Side-chain edits in a minibinder against a pyrroline-5-carboxylate reductase domain protein

The surface covered by this binder was a patchwork of loops and helices, with exposed glycines and hydrophobic side chains lying among charged and polar ones. It belonged to our target, a pyrroline-5-carboxylate reductase catalytic N-terminal domain-containing protein, and the 92-residue minibinder met it with its first and third helices.

The target sequence: MKITTIGRGTIGGTLARLWTSAGHEVTELGRAGGDASDADVVLLAVPNGAVPDALRAVTGLEGKVVLDATNRLGGDPAPDGYASVAEYVKATTGGPTAKAFNLNFGALFEQAATGERRPQNLWVGDDAARATVEQLTRDMGMEPVYGGPLDRAATQEAFAQMLITITQDGDQGLLFYRFAPPDQL

The starting binder: SLLEARLNKAKDIAMEILKYMRIAFKDGSEAAFQKAKKLFAQFLKARGEFLAQAEKEKKENKGNDEVVTKINHKVQYVNWLYDETSDEIDDY

A model of the two together, with the target as the first chain:
């Protein structure tokens, strides 16, 4: 796929490297923006506060598949009174939209495929984004887990705080997760 | 413990950085951004003190894998705080 990433921080930069290693053509955009007209999919991986400016700085987003990997740390409101950042993104770009990669610690991404069991990437979003989310999740070394339609994005965004709490200020370490049936425990 | 106290100091500063970065992005506030940058210098010092204590305690507990593992988990957490705060400041 032709992938455009928006954001060169830990999440955006690491996913760009992993998807390049998997054979995708990745274009990385920073705060100056750019043109995503040639992209098959766009990853949004900027700080929550930067989302409106990032979407304005990048052209060619109309109708694109967008994977929203942003987080509302500290309980920041979504832009313009939307229930979630992902719903704001969909309203702005008009394409198939998913909330994905926001429940994983970016520092762990490069070790995702090194264990005997692949960690999971919970996602919610439009059905039209499913094939893309599942492909790109597997290509970076995780298993996709569907959590429902895009209107569940607010719940998935809020769940990030719970995952941070589960680290117990580092007593449990950074974590991967799996939703496993009993026969797979 | 001293290690937990140093972790908590670094965490508190990191949370305050993120608070000011939210204001900076939301309002376009240069004053909030400059405050976050000053706090980031304080965070780097607190992280350095935490990391130094973590190395000392790992040496003191050489051979106790459970204790060393728990210390390494805390190091991962503080490095994650660095990643989060650095990413926000660098993106502004």
């Amino acid at each position: 796929m032709k992938i455009t990433t928006i954001g060169r921080g830990t999440i955006g930069g690491t996913l760009a490297r992993l998807w390049t290693s998997a054979g995708h053509e990745v274009t990385e955009l920073g705060r100056a923006g750019g043109d995503a007209s040639d992209a098959d999919v766009v990853l949004l991986a900027v700080p929550n506060g930067a989302v409106p400016d990032a979407l304005r700085a990048v052209t060619g987003l109309e109708g694109k598949v967008v994977l929203d990997a942003t987080n509302r740390l500290g309980g920041d409101p979504a832009p313009d009174g939307y229930a979630s950042v992902a719903e704001y993104v969909k309203a702005t770009t008009g394409g198939p939209t998913a909330k994905a990669f926001n429940l994983n610690f970016g520092a762990l991404f490069e070790q995702a495929a090194t264990g005997e069991r692949r960690p999971q990437n919970l996602w919610v979003g439009d059905d039209a984004a499913r094939a893309t989310v599942e492909q790109l999740t597997r290509d970076m070394g995780m298993e996709p887990v569907y959590g429902g339609p895009l209107d569940r994005a607010a719940t998935q965004e809020a769940f990030a705080q719970m995952l941070i709490t589960i680290t117990q200020d580092g007593d449990q370490g950074l974590l991967f997760y799996r939703f496993a049936p009993p026969d797979q425990l | 413990s001293l290690l937990e106290a140093r972790l908590n100091k670094a965490k508190d500063i990191a949370m305050e950085i993120l608070k000011y970065m939210r204001i900076a992005f939301k309002d376009g506030s240069e004053a909030a951004f400059q405050k976050a940058k000053k706090l980031f210098a304080q965070f780097l010092k607190a992280r350095g003190e935490f990391l130094a204590q973590a190395e000392k305690e790992k040496k003191e507990n050489k051979g106790n894998d459970e204790v060393v593992t728990k210390i390494n988990h805390k190091v991962q957490y503080v490095n994650w705080l660095y990643d989060e705060t650095s990413d926000e400041i660098d993106d502004y």

Every statement about binding here came from a computed assessment of a modelled interface, and nothing was measured. Each mutant was made from the best design up to that point, which we will call the parent sequence, and was compared with it. Edited positions always belong to the binder.

1. We begin in the third helix with Y to F at position 77, which left predicted binding about the same. The tyrosine had hydrogen-bonded to target D169 and rested against D169 and G170, whereas phenylalanine lay against target I164, T167 and Q168. Binder K11 exchanged its salt bridge to target D169 for a hydrogen bond to Q168. One set of contacts seemed to offset the other, and the edit was not kept.

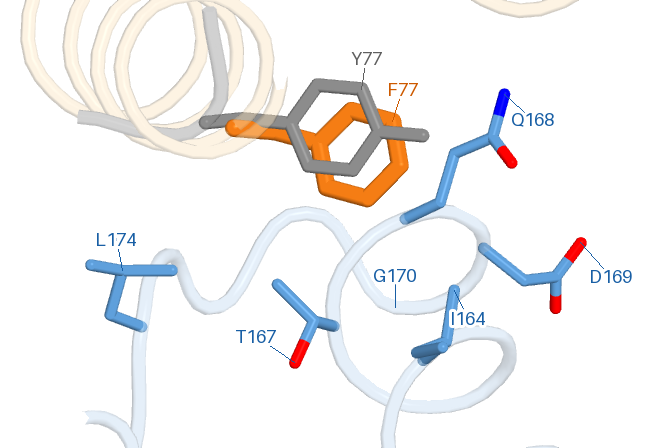
Y to F at position 77, with the old side chain in gray, the new one in orange, and target residues including I164, Q168 and D169 in blue. In every panel, a dashed line is a polar contact in that particular model; the text counts only contacts that most of the models share.

2. K to L at position 11, together with Y to I at position 77, gave a predicted loss. Leucine could not form the lysine's salt bridge with target D169 and only grazed Q168. Isoleucine gave up the hydrogen bond to D169 and settled against target T167, Q168 and G173. Losing both polar links may have mattered, but the edits were not tested separately. The parent sequence stood.

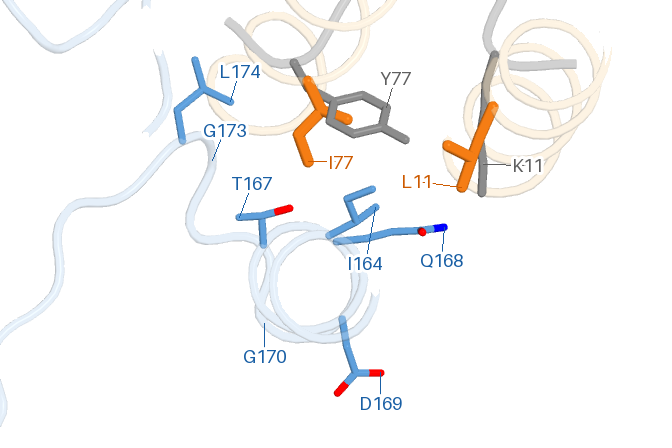
K to L at position 11 and Y to I at position 77, near target T167, Q168, D169 and G173.

3. With R to Y at position 22, in the first helix, the mutant was predicted to bind more tightly. Arginine had formed a salt bridge with target D76. Tyrosine stayed in contact with D76 and also covered target G49 and P77, and a flat ring plausibly suited the surfaces of glycine and proline. Elsewhere, binder K11 and Y77 picked up contacts with target Q168. This mutant became the parent sequence.

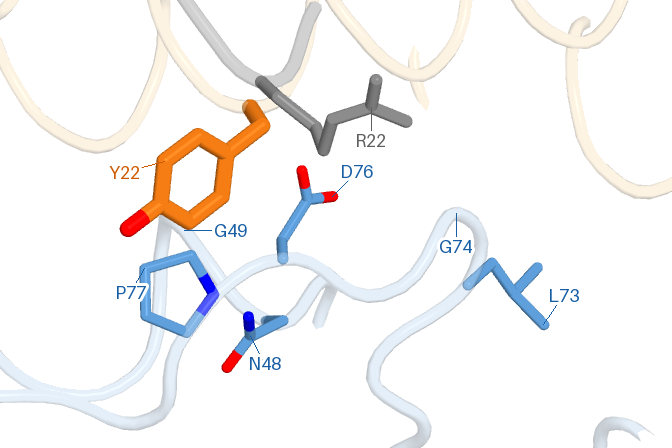
R to Y at position 22, with target G49, D76 and P77.

4. Y to K at position 22 was expected to reduce affinity sharply. Lysine made a salt bridge with target D76 and a hydrogen bond to the backbone of target G74, but it left G49 and P77 uncovered. Exposed polar interactions must compete with water, which may be why they failed to make up for the ring. Tyrosine stayed.

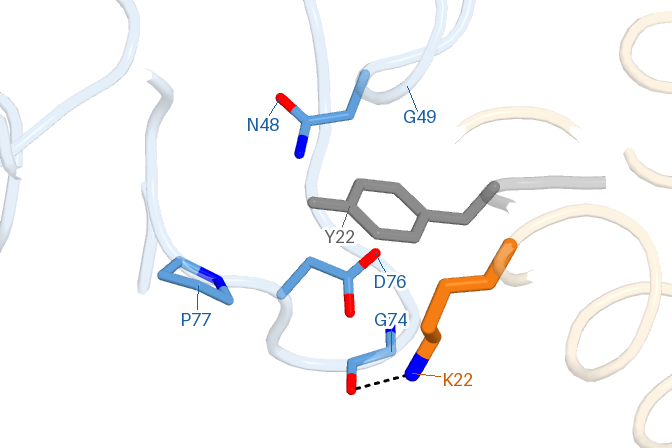
Y to K at position 22, with target G49, G74, D76 and P77.

5. One helical turn along, F to W at position 25 made little difference to predicted affinity. Phenylalanine already sat against target P47, G49 and A50, and tryptophan kept those contacts while extending to target R31. The smaller ring apparently covered the useful part of this patch, and it remained in the parent sequence.

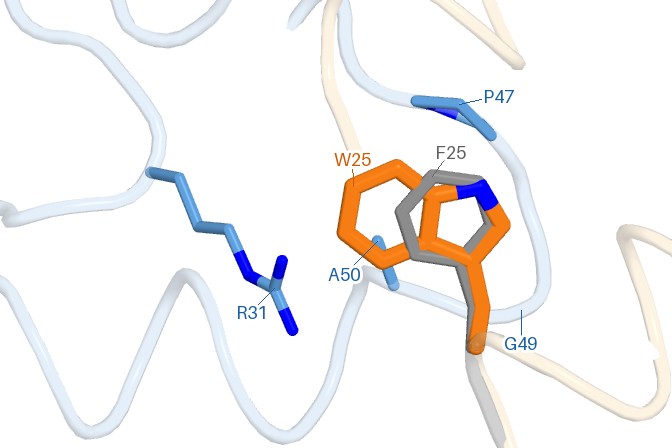
F to W at position 25, beside target R31, P47, G49 and A50.

6. The mutant carrying H to R at position 73 and Q to V at position 76 was predicted to bind more weakly. Arginine preserved the histidine's hydrogen bond to the backbone of target D171, though it no longer nestled against that residue. Valine touched target L174 but lacked the amide with which glutamine had bonded to its backbone. Binder Y92 also lost contact with target R31. Either edit could have been responsible, and both were dropped.

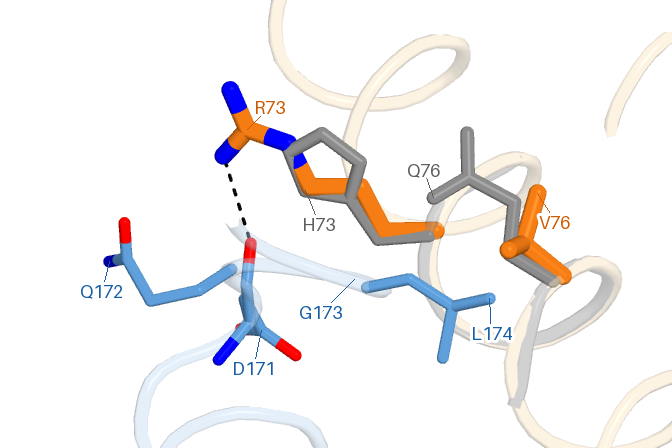
H to R at position 73 and Q to V at position 76, along target D171, Q172, G173 and L174.

7. For F to Y at position 25, the prediction was essentially unchanged. Both rings lay on target P47, G49 and A50, and the added hydroxyl found no new partner on the target. That suggested the ring itself was doing the work, and the parent sequence kept its phenylalanine.

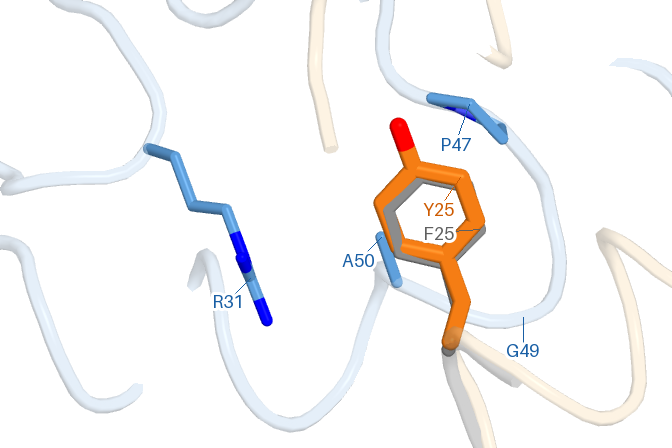
F to Y at position 25, beside target P47, G49 and A50.

8. I to V at position 17, in the first helix, brought neither a predicted gain nor a loss. Neither side chain made lasting contact with the target, so trimming one carbon presumably mattered little to the interface. A hydrogen bond did appear between binder K11 and target Q168, but the edit was not carried forward.

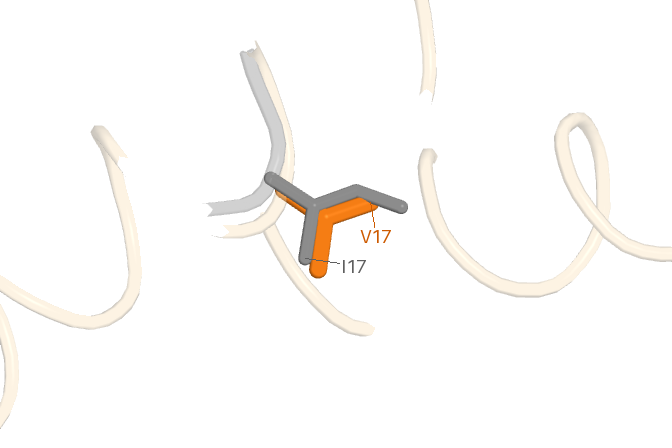
I to V at position 17, with no target residue near enough to be drawn.

9. Y to F at position 77, now with tyrosine at position 22, left expected affinity where it was. Phenylalanine retained the contacts with target T167 and Q168 and added I164, while binder L7, N8 and K11 made new interactions with target Q168. The hydroxyl seemed dispensable, and the extra contacts did not amount to a better design. The parent sequence was retained.

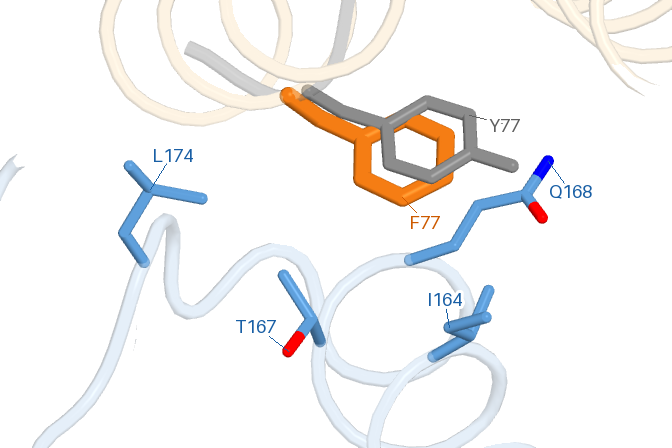
Y to F at position 77, with target I164, T167, Q168 and L174.

10. Combining Y to S at position 22 with F to V at position 25 produced a large predicted loss. Serine hydrogen-bonded to target D76 but fell short of G49 and P77. Valine still met target G49 and A50 but lost P47. Stripping the rings from both target prolines was a likely cause, although we cannot divide the blame between the edits. Neither was kept.

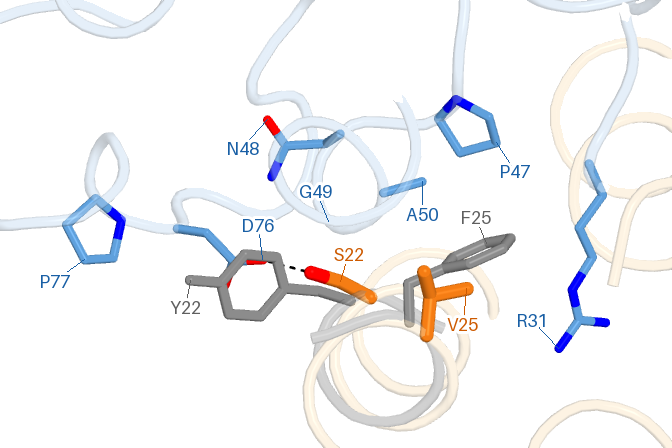
Y to S at position 22 and F to V at position 25, with target P47, G49, A50, D76 and P77.

11. With Y to V at position 77, the binder was predicted to hold about as well as before. Valine stayed against target T167 and exchanged Q168 for G173. This position apparently had no strict need for an aromatic ring, but valine offered no advantage and was not adopted.

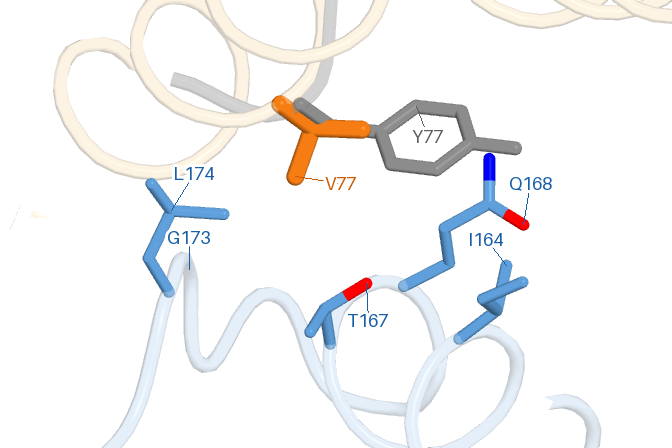
Y to V at position 77, near target T167, Q168 and G173.

12. W to F at position 80 and D to L at position 83 together had no appreciable effect on predicted binding. Phenylalanine occupied the same hydrophobic patch as tryptophan, formed by target F105, I164 and L174. Leucine, like the aspartate before it, only brushed target T10 and A107. The similar contacts fitted the similar outcome, and the parent sequence stayed.

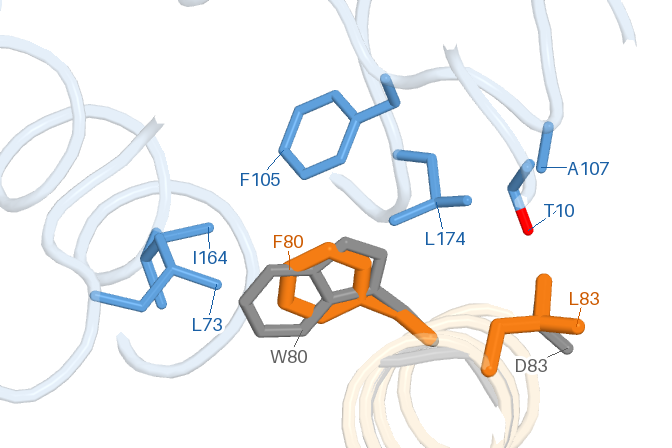
W to F at position 80 and D to L at position 83, with target T10, F105, A107, I164 and L174.

13. K to S at position 11 was roughly neutral for expected affinity. Lysine had leaned on target Q168, which serine scarcely reached, but binder L7 and N8 took up contacts with that glutamine. These neighbours may have compensated, or the lysine may have contributed little here. The edit was set aside.

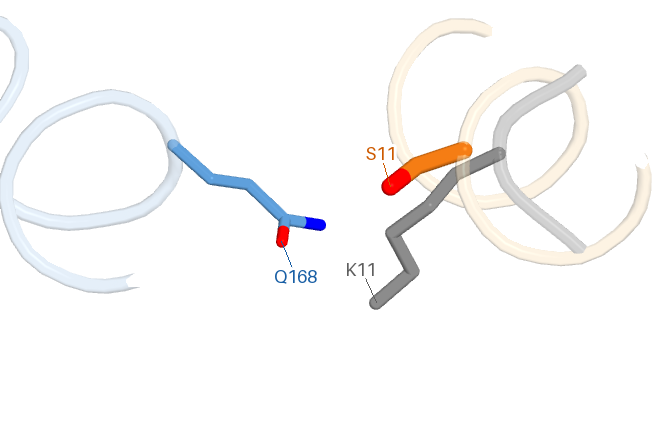
K to S at position 11, next to target Q168.

14. L to F at position 18, paired with E to N at position 84, was expected to enhance affinity. Both positions touched target L73 before and after, one from each interface helix. Binder W80 now reached that leucine too, while binder Y77 lost contact with target T167. A larger hydrophobic side chain and the removal of a charge could each have made better surroundings for a leucine, so the credit belonged to the pair. Both entered the parent sequence.

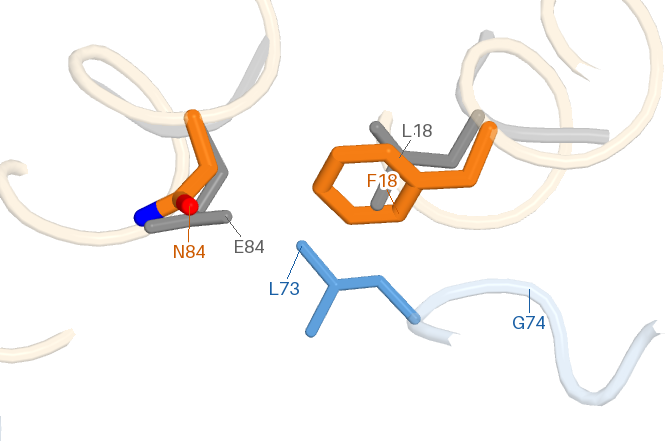
L to F at position 18 and E to N at position 84, with target L73 and G74.

15. On this background, Y to K at position 22 gave a mutant predicted to bind far more weakly. Lysine again formed a salt bridge with target D76 at the expense of G49 and P77. Binder D91 gained a contact with target P47, which evidently did not compensate. The result strengthened the case for a ring here, and tyrosine remained.

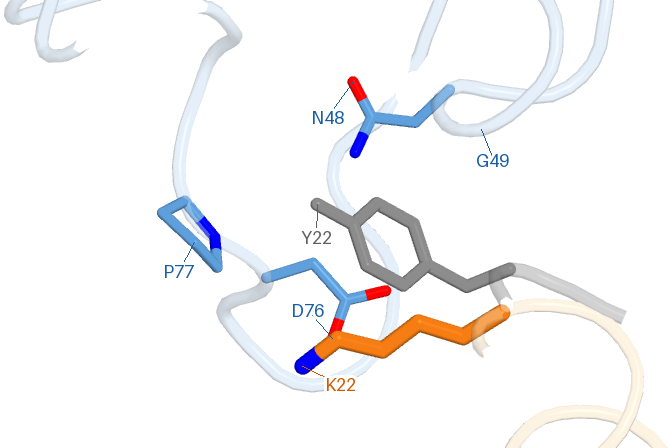
Y to K at position 22, with target N48, G49, D76 and P77.

16. At the end of the third helix, D to Y at position 91 yielded a predicted gain. Aspartate had only skimmed target R31 and P47, whereas tyrosine lay against both and also against target V46 and A50. The broad ring probably buried nonpolar surface that a short, charged side chain could not. The edit joined the parent sequence.

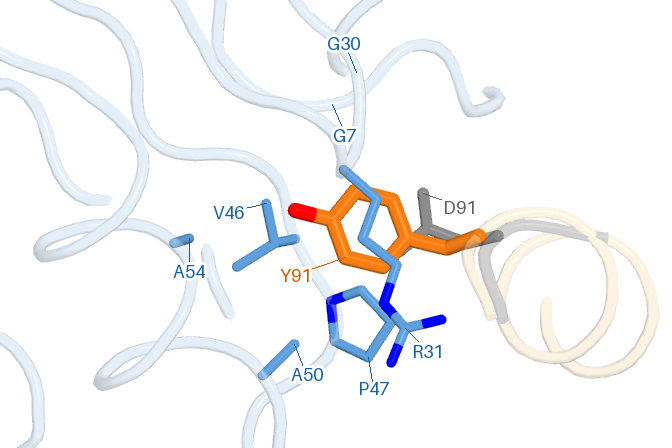
D to Y at position 91, among target R31, V46, P47 and A50.

17. E to W at position 88 left predicted binding much as it was. Glutamate had rested on target P47; tryptophan spanned P47 and L73, and binder Y77 gained a hydrogen bond to target Q168. The contacts did not explain why this brought no benefit. The parent sequence kept its glutamate.

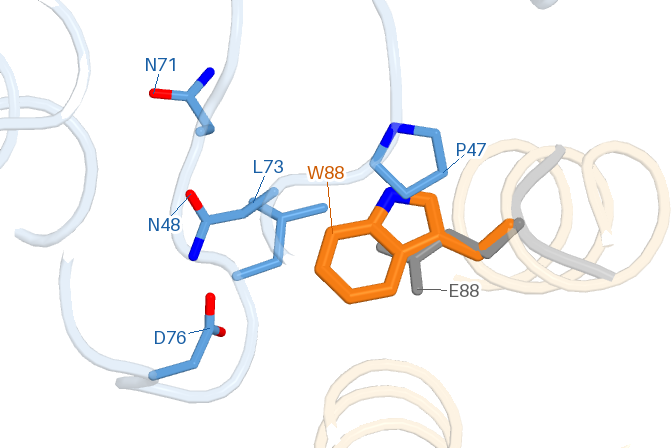
E to W at position 88, with target P47, N48 and L73.

The best design overall therefore came from mutant 16. It carried L to F at position 18, R to Y at position 22, E to N at position 84 and D to Y at position 91. It was predicted to bind far more tightly than the start, and its interface was modelled with confidence.

Its sequence: SLLEARLNKAKDIAMEIFKYMYIAFKDGSEAAFQKAKKLFAQFLKARGEFLAQAEKEKKENKGNDEVVTKINHKVQYVNWLYDNTSDEIDYY

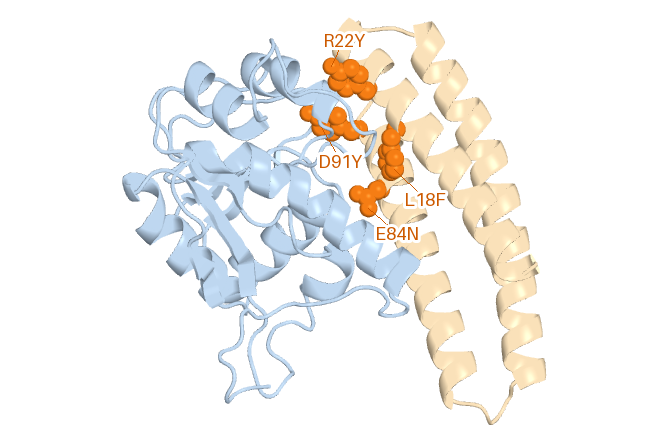
The whole final complex, with the target in pale blue, the binder in pale orange and the side chains that differ from the start as orange spheres.

So what did this target want from a binder? Above all, the predictions favored aromatic rings over its prolines and neighbouring small residues: tyrosine at position 22 against target G49, D76 and P77, tyrosine at position 91 against target R31, V46, P47 and A50, and any of F, Y or W at position 25. Around target L73, they favored binder F18 and N84 as a pair.

Binder W80 covered target F105, I164 and L174, where phenylalanine also seemed to serve. Binder H73 and Q76 supplied hydrogen bonds to the backbone of a target loop. Binder K74 and D87 made polar links to target D171 and T10 respectively, though neither was varied. Position 77 tolerated F or V, and tryptophan at position 25 or 88 offered no clear advantage.

The predictions argued most strongly against trading the ring at position 22 for a salt bridge, or shrinking positions 22 and 25 together. They also disfavored pairing binder R73 with V76, or binder L11 with I77.